Substitutions in a minibinder against a DUF3768 domain-containing protein

The target is a DUF3768 domain-containing protein from Hyphomicrobiales.

Target sequence: MKHENTKVIKLNDAFRTSMVGGSYVLTSGIAALSPADLGAVMHKVRTFDAFTEDDDTEGEHECGSFEHNGVQIVWKIDYYDRQIEWHADPEDPETSRVLTIMLASEY

Starting binder sequence: RELDIELSEYYFELEDGEEVLIIVFTYEDEDDGTPELIGGFNEDEEFDVDEQTERHYRLFKKFFGLDSEELRELLREFFERVRQ

Computed backbone of the complex, before any changes:
């Protein structure tokens, strides 16, 4: 078996699926969606399981993409310190996770 | 009117019947791809208004470059309202 960091994967999956314990950023294109489309996009992000090495290069479940109504959507998790200024260690319990959801054209 | 920030609430039902409140912060000075801040939390859980205010203030500072006590007061007022 390949050596993987299952702790980081579990933390990222828990954050993404629960929508609790971190913060979210929507780009303008996502924020402009109708409430119904936004809800469907959020559901697809929460239930996402189609990880590929092209998107999730570290294998830690921190980035993915999918199509919604013919539009390519990208989501990613970034790790920041408490001040949300600098990147931080994903295993640090004080790390602030930020999930960004965007149109691929905004990426 | 120093800042043109609007706050919106979206409630999304999960497949298991739980609801999640998604808060959208709209900043009108930029309309060409500028991110809009969102806080995600379960409304059935207690939350600390000051903690949520500071977390989102830092996000606004990071993504919009805003550093204003008026913004902090707006966020606090919003979270007080949502908690009630």

All structures and binding effects described here are computed, not measured.

The first mutant is G33D+L59F. In the starting binder, G33 is a loop residue with no stable target contact, and L59, in helix 1, packs against target S23, I84 and V98. Introduced into this binder, the pair is a predicted setback for binding. No reliable complex emerges. Phenylalanine may be too bulky for the leucine's site, although aspartate could also strain the loop. The starting binder remains the parent, meaning the best design so far.

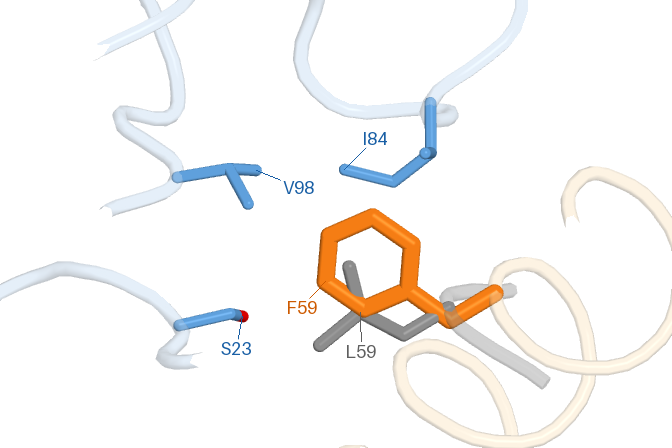
L59F is shown with target S23, I84 and V98, with the old side chain gray, the new one orange and target residues blue. Dashes in these pictures mark polar contacts in a single prediction; some don't hold up in repeat predictions, and the text doesn't count them.

In E15S+K61Y, the binder's loop residue E15 hydrogen-bonds to and packs against target H43, while K61, in helix 1, only grazes target E85. The computed result is a probable loss in affinity, and the parent stays. The binding pose becomes uncertain, perhaps because serine is too short to reach H43, though K61Y may contribute.

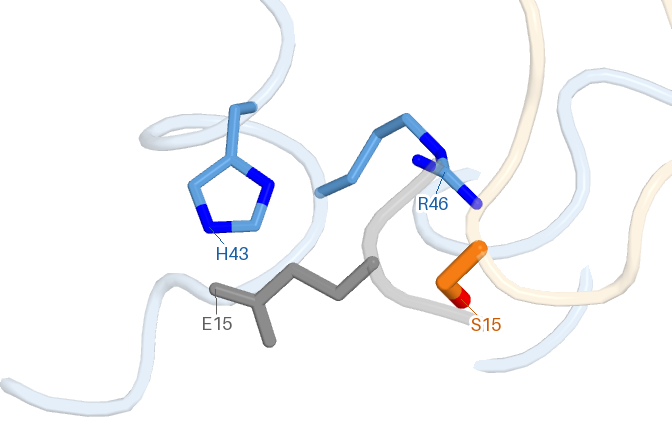
E15S is shown with target H43 and R46.

Next, E36Y+G39N is examined in binder strand 3, where E36 has no persistent contact and G39 lightly touches target Y24. Predicted binding is enhanced, and this mutant becomes the parent. Y36 packs against target L26, A31 and L38 and forms a backbone hydrogen bond with L26, while N39 hydrogen-bonds to target S23. Binder G40 gains a backbone bond to target M19, and binder R55 bonds to target S23. In strand 1, binder Y10, F12 and L14 lose their packing on target P35, G39 and R46, respectively. An aromatic ring on a hydrophobic patch and better anchoring of strand 3 probably outweigh these losses.

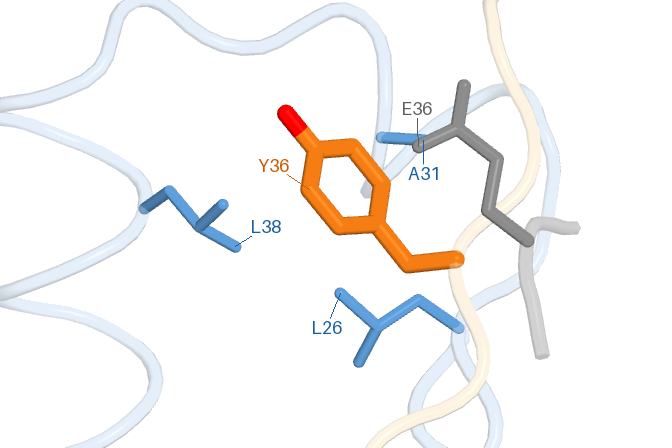
E36Y is shown with target L26, A31 and L38, with the old binder superimposed on the new pose.

L14V+V20L alters binder L14, which now rests on target S18, and binder V20, in strand 2, which brushes target S18 and V20. Compared with the parent, the mutant is predicted to reduce affinity and is dropped. V14 packs on target R46 instead, and L20 on target M19 and M42. The new packing may come at the price of a less favorable seating of the binder's sheet.

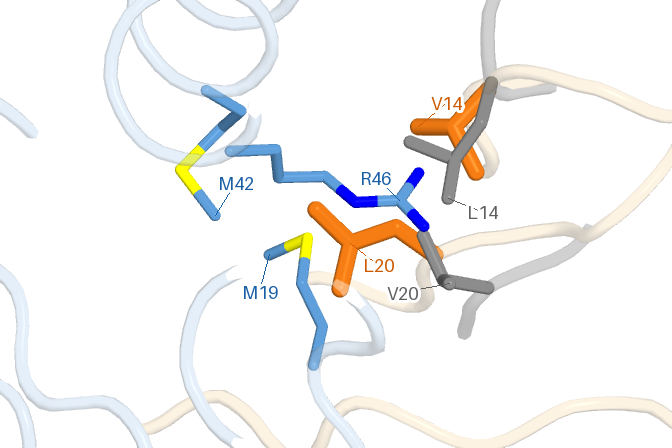
V20L and L14V are shown with target M19, M42 and R46, with the old binder superimposed on the new pose.

R55E+L59F falls in binder helix 1, where R55 hydrogen-bonds to target S23 and S96 and L59 packs on target I84. Introduced into the parent, these swaps are a large predicted setback and are not kept. No dependable pose is found. A negative charge may suit this site poorly, and the larger ring at 59 is again a suspect.

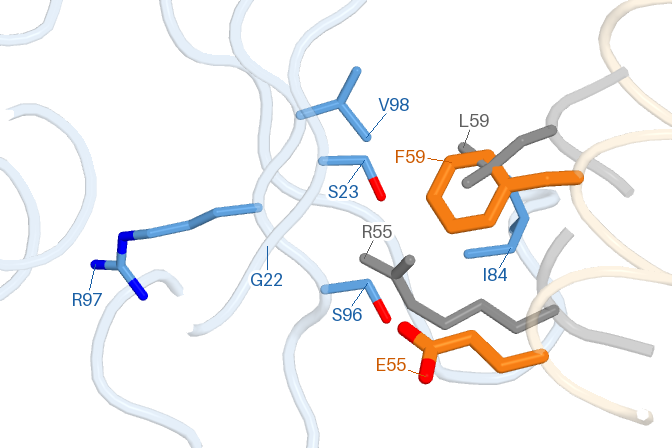
R55E and L59F are shown with target G22, S23, I84, S96, R97 and V98.

H56L+L59F+K62L changes the same helix. H56 has no stable contact, L59 lies on target I84, and K62 packs against target Y80 and I84. The prediction points to a large loss in affinity, so the parent stands. The complex again cannot be placed with confidence. All three mutants carrying L59F share this behavior, which suggests crowding near I84, although the swap is never tested alone.

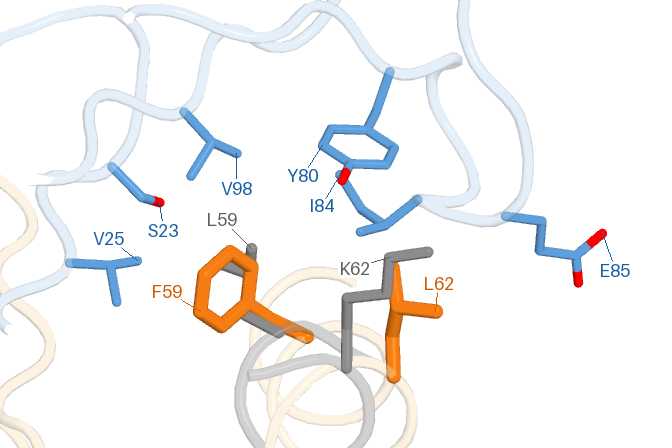
L59F and K62L are shown with target S23, V25, Y80, I84, E85 and V98.

L14Y+L37V is examined next. Binder L14 packs on target S18, and L37, in strand 3, skims target S23, Y24 and V25. Modelled binding is diminished, and the mutant is set aside. Y14 packs on target R46, while V37 keeps light contact with Y24 and V25. Both a smaller and a larger residue at 14 thus trade S18 for R46, suggesting that leucine fits this arrangement better.

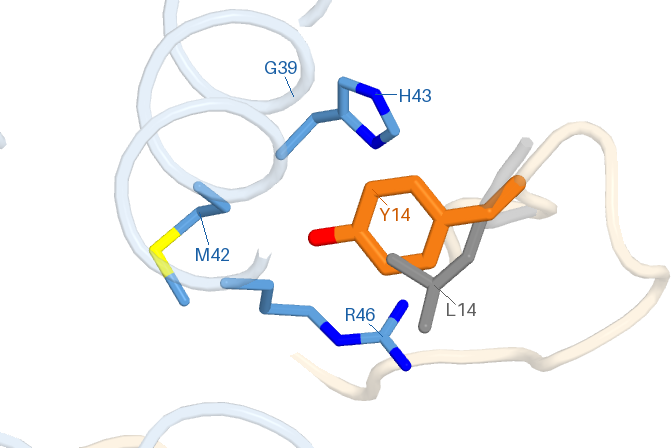
L14Y is shown with target G39, M42, H43 and R46, with the old binder superimposed on the new pose.

In F12E+R55H, the binder's F12 makes only glancing contact with target R46, and R55 hydrogen-bonds to target S23 and S96. Relative to the parent, the pair is predicted to enhance affinity, and both swaps are carried forward. E12 forms a salt bridge with R46, H55 packs on target I84, and binder I38 gains packing on target M19. Charge pairing plausibly serves R46 better than a poorly engaged ring does. The hydrogen bonds of R55 appear dispensable in this setting.

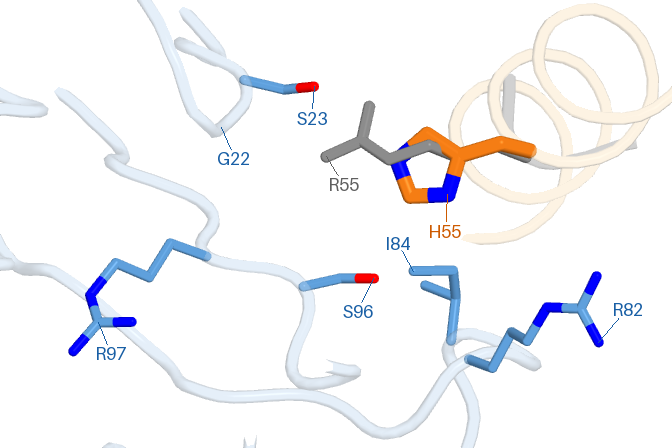
R55H is shown with target G22, S23, R82, I84, S96 and R97.

E12M+I22Y replaces the binder glutamate paired with target R46, along with I22, which packs on target M19 from strand 2. In this binder, the combination is a predicted setback and is discarded. M12 has no lasting contact. Y22 reaches target M42 as well as M19, but binder L14 loses target S18 and binder Y36 loses target L38. The missing salt bridge is a likely cost, and the tyrosine may also displace nearby packing.

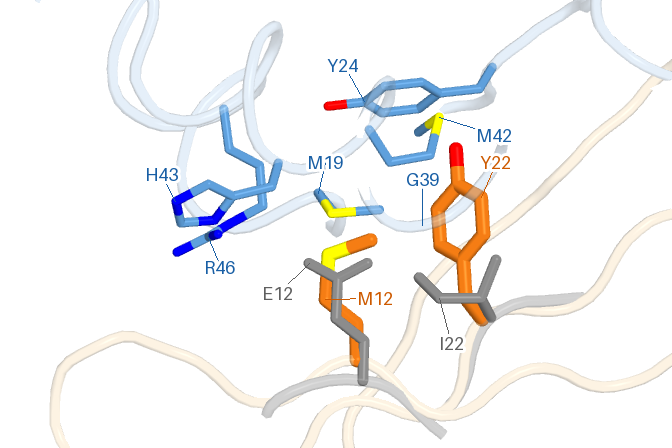
I22Y and E12M are shown with target M19, Y24, G39, M42, H43 and R46, with the old binder superimposed on the new pose.

P35Q+R58L+L74I spans three parts of the binder. P35, in strand 3, grazes target L26 and A31; R58, in helix 1, packs on target Q83 and I84; and L74, in helix 2, has no stable contact. The computed result is a probable gain in affinity, making this the new parent. Q35 brushes target S28, L58 keeps the arginine's packing partners, I74 stays clear of the target, and binder H55 loses its packing on I84. The contacts do not explain the gain, though leucine may suit I84 and avoids a positive charge near target R82.

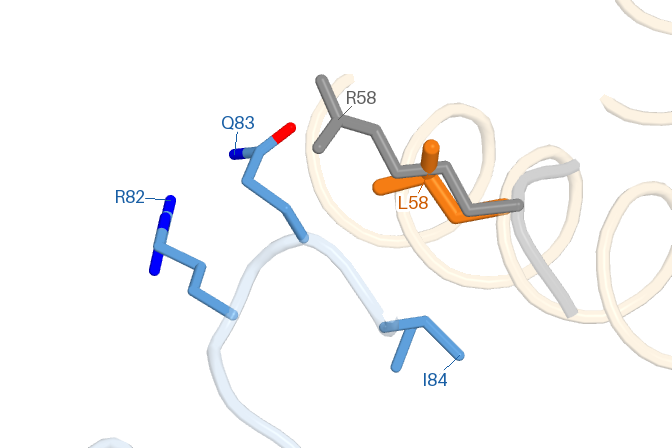
R58L is shown with target R82, Q83 and I84.

E12W+E51W is examined at two binder salt bridges, E12 with target R46 and E51, in helix 1, with target R82. Predicted binding is diminished, and the parent is retained. W12 makes no persistent contact, and W51 only brushes R82. Tryptophan can stack on arginine, but here neither ring appears to make up for the lost charge pair.

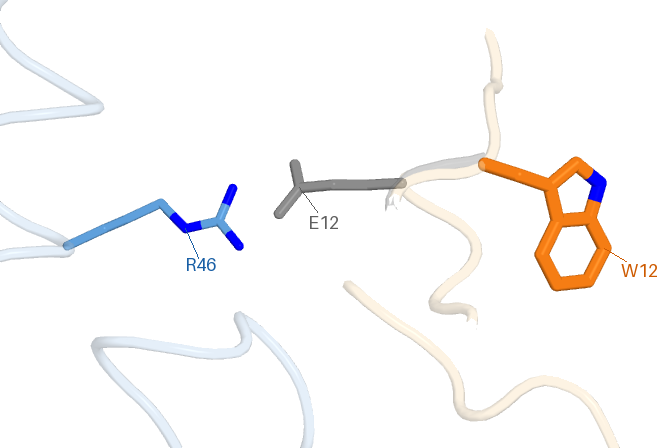
E12W is shown with target R46.

Y10I+V20I changes binder Y10, in strand 1, which no longer has a stable contact, and binder V20, which now packs on the target's V20. Compared with the parent, the mutant is predicted to enhance affinity, and it takes the parent's place. I10 remains out of contact, I20 keeps the same partner, and binder Y36 loses its backbone bond to target L26. These contacts offer no clear explanation. Isoleucine favors strands and may steady the sheet or fill the space at 20 more fully.

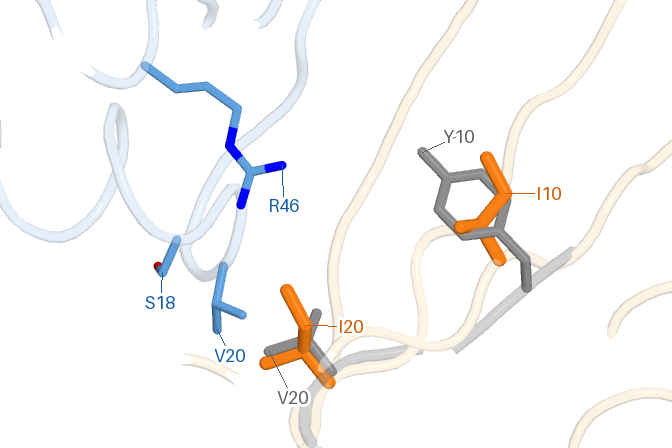
V20I and Y10I are shown with target S18, V20 and R46.

E12D+I20L makes conservative swaps at binder E12, paired with target R46, and I20, packed on target V20. Introduced into this binder, they are a large predicted setback and are not adopted. D12 only grazes R46, and L20 loosely touches target S18, V20 and R46. Binder Y36 regains its backbone bond to target L26, and binder I38 gains packing there, without offsetting the loss. Aspartate is probably too short for the salt bridge, and leucine may have the wrong branching for position 20.

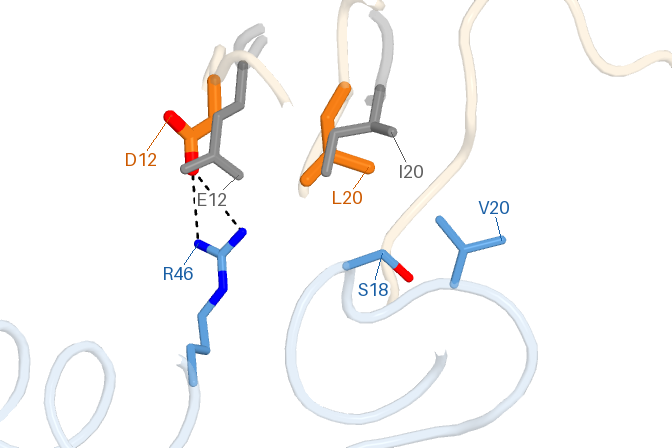
I20L and E12D are shown with target S18, V20 and R46.

In D32K+K62R, the binder's loop residue D32 has no stable contact, and K62 packs on target Y80 and I84. The prediction indicates probably no real difference in affinity, so the parent is unchanged. K32 brushes target S28. R62 keeps both packing partners and adds a hydrogen bond to the I84 backbone. Either long, basic side chain seems able to cover this surface.

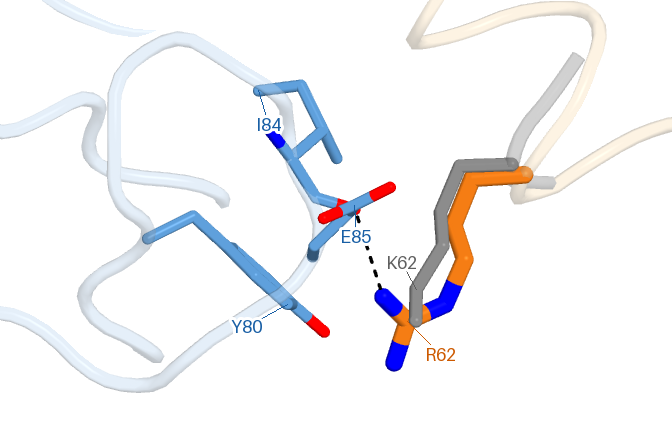
K62R is shown with target Y80, I84 and E85.

E12R+L58I+K62R is then examined. Binder E12 pairs with target R46, L58 packs on target Q83 and I84, and K62 on target Y80 and I84. Modelled binding is sharply diminished, and the mutant is dropped. R12 has no stable contact, and binder L14 loses target S18. I58 keeps its partners, R62 packs on I84 and bonds to its backbone but leaves Y80, and binder F63 gains contact with I84. Since K62R was tolerated before, repulsion between R12 and R46 is the likeliest cause, though isoleucine may also suit the helix less well.

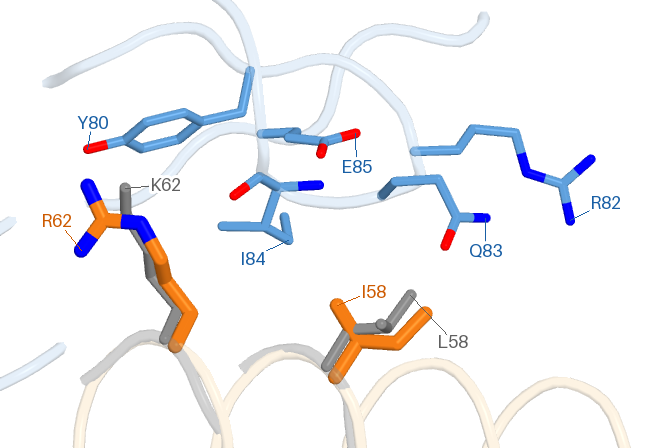
L58I and K62R are shown with target Y80, R82, Q83, I84 and E85.

T34D+L37H lies in binder strand 3, where T34 grazes target A31 and L37 skims target S23, Y24 and V25. Against the parent, it is predicted to reduce affinity greatly and is not kept. No trustworthy pose results. A charge and a polar ring beside this largely hydrophobic surface may unsettle the strand's docking.

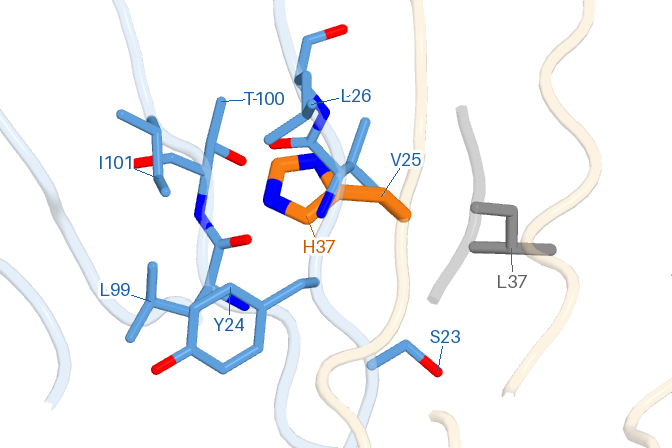
L37H is shown with target S23, Y24, V25, L26, L99, T100 and I101, with the mutant superimposed on the parent's pose.

L37V+V49I+F79L combines binder L37, in light contact with target S23, Y24 and V25, with V49 in helix 1 and F79 in helix 2, neither of which has a stable contact. Introduced into this binder, the set is a neutral change for predicted binding, and the parent stays. V37 grazes only Y24, I49 and L79 remain off the interface, and binder H55 gains a hydrogen bond to target S23. Valine appears acceptable at 37, which points to L14Y as the likelier burden in L14Y+L37V.

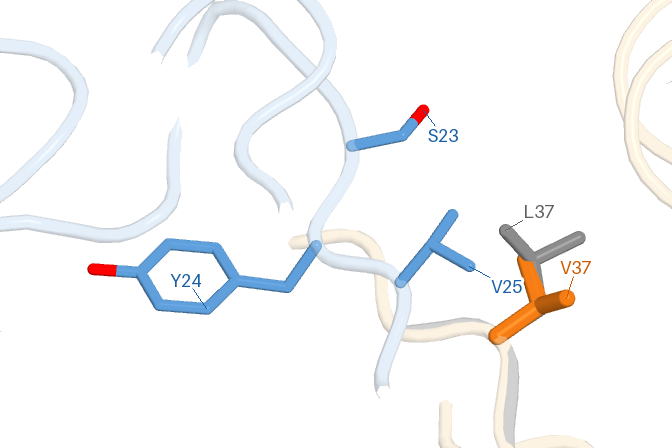
L37V is shown with target S23, Y24 and V25.

The best design overall is the Y10I+V20I mutant, which also inherits F12E, P35Q, E36Y, G39N, R55H, R58L and L74I. It is predicted to bind far better than the starting binder, with a confidently modelled interface.

Final binder sequence: RELDIELSEIYEELEDGEEILIIVFTYEDEDDGTQYLINGFNEDEEFDVDEQTEHHYLLFKKFFGLDSEELREILREFFERVRQ

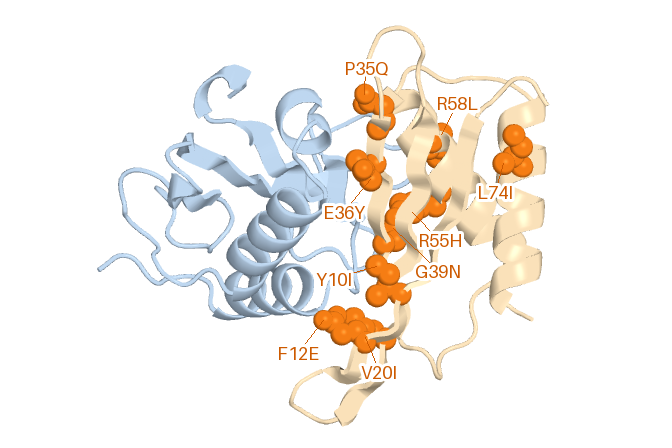
The final complex is shown with the target pale blue, the binder pale orange and side chains that differ from the start as orange spheres.

The predictions favor a binder that lays a strand along the target's exposed backbone, with binder I38 bonded to target Y24 and binder G40 to target M19. On that strand, they favor tyrosine at 36 over target L26, A31 and L38, an aliphatic residue at 37, and asparagine at 39 to bond with target G22 and S23. On the adjoining strands, they favor glutamate at 12 for target R46, leucine at 14 for target S18, and isoleucines at 20 and 22 for target V20 and M19. Binder helix 1 covers the patch around target I84 with leucines at 58 and 59 and lysine or arginine at 62, while its F63 packs on target V25, Y80 and V98.

The predictions disfavor replacing E12 with a shorter, hydrophobic or positive residue, changing the size of L14, and placing leucine at 20, phenylalanine at 59 or histidine at 37. Because every mutant combines swaps, these preferences are inferences, best supported at 12 and 59, where the pattern recurs most often.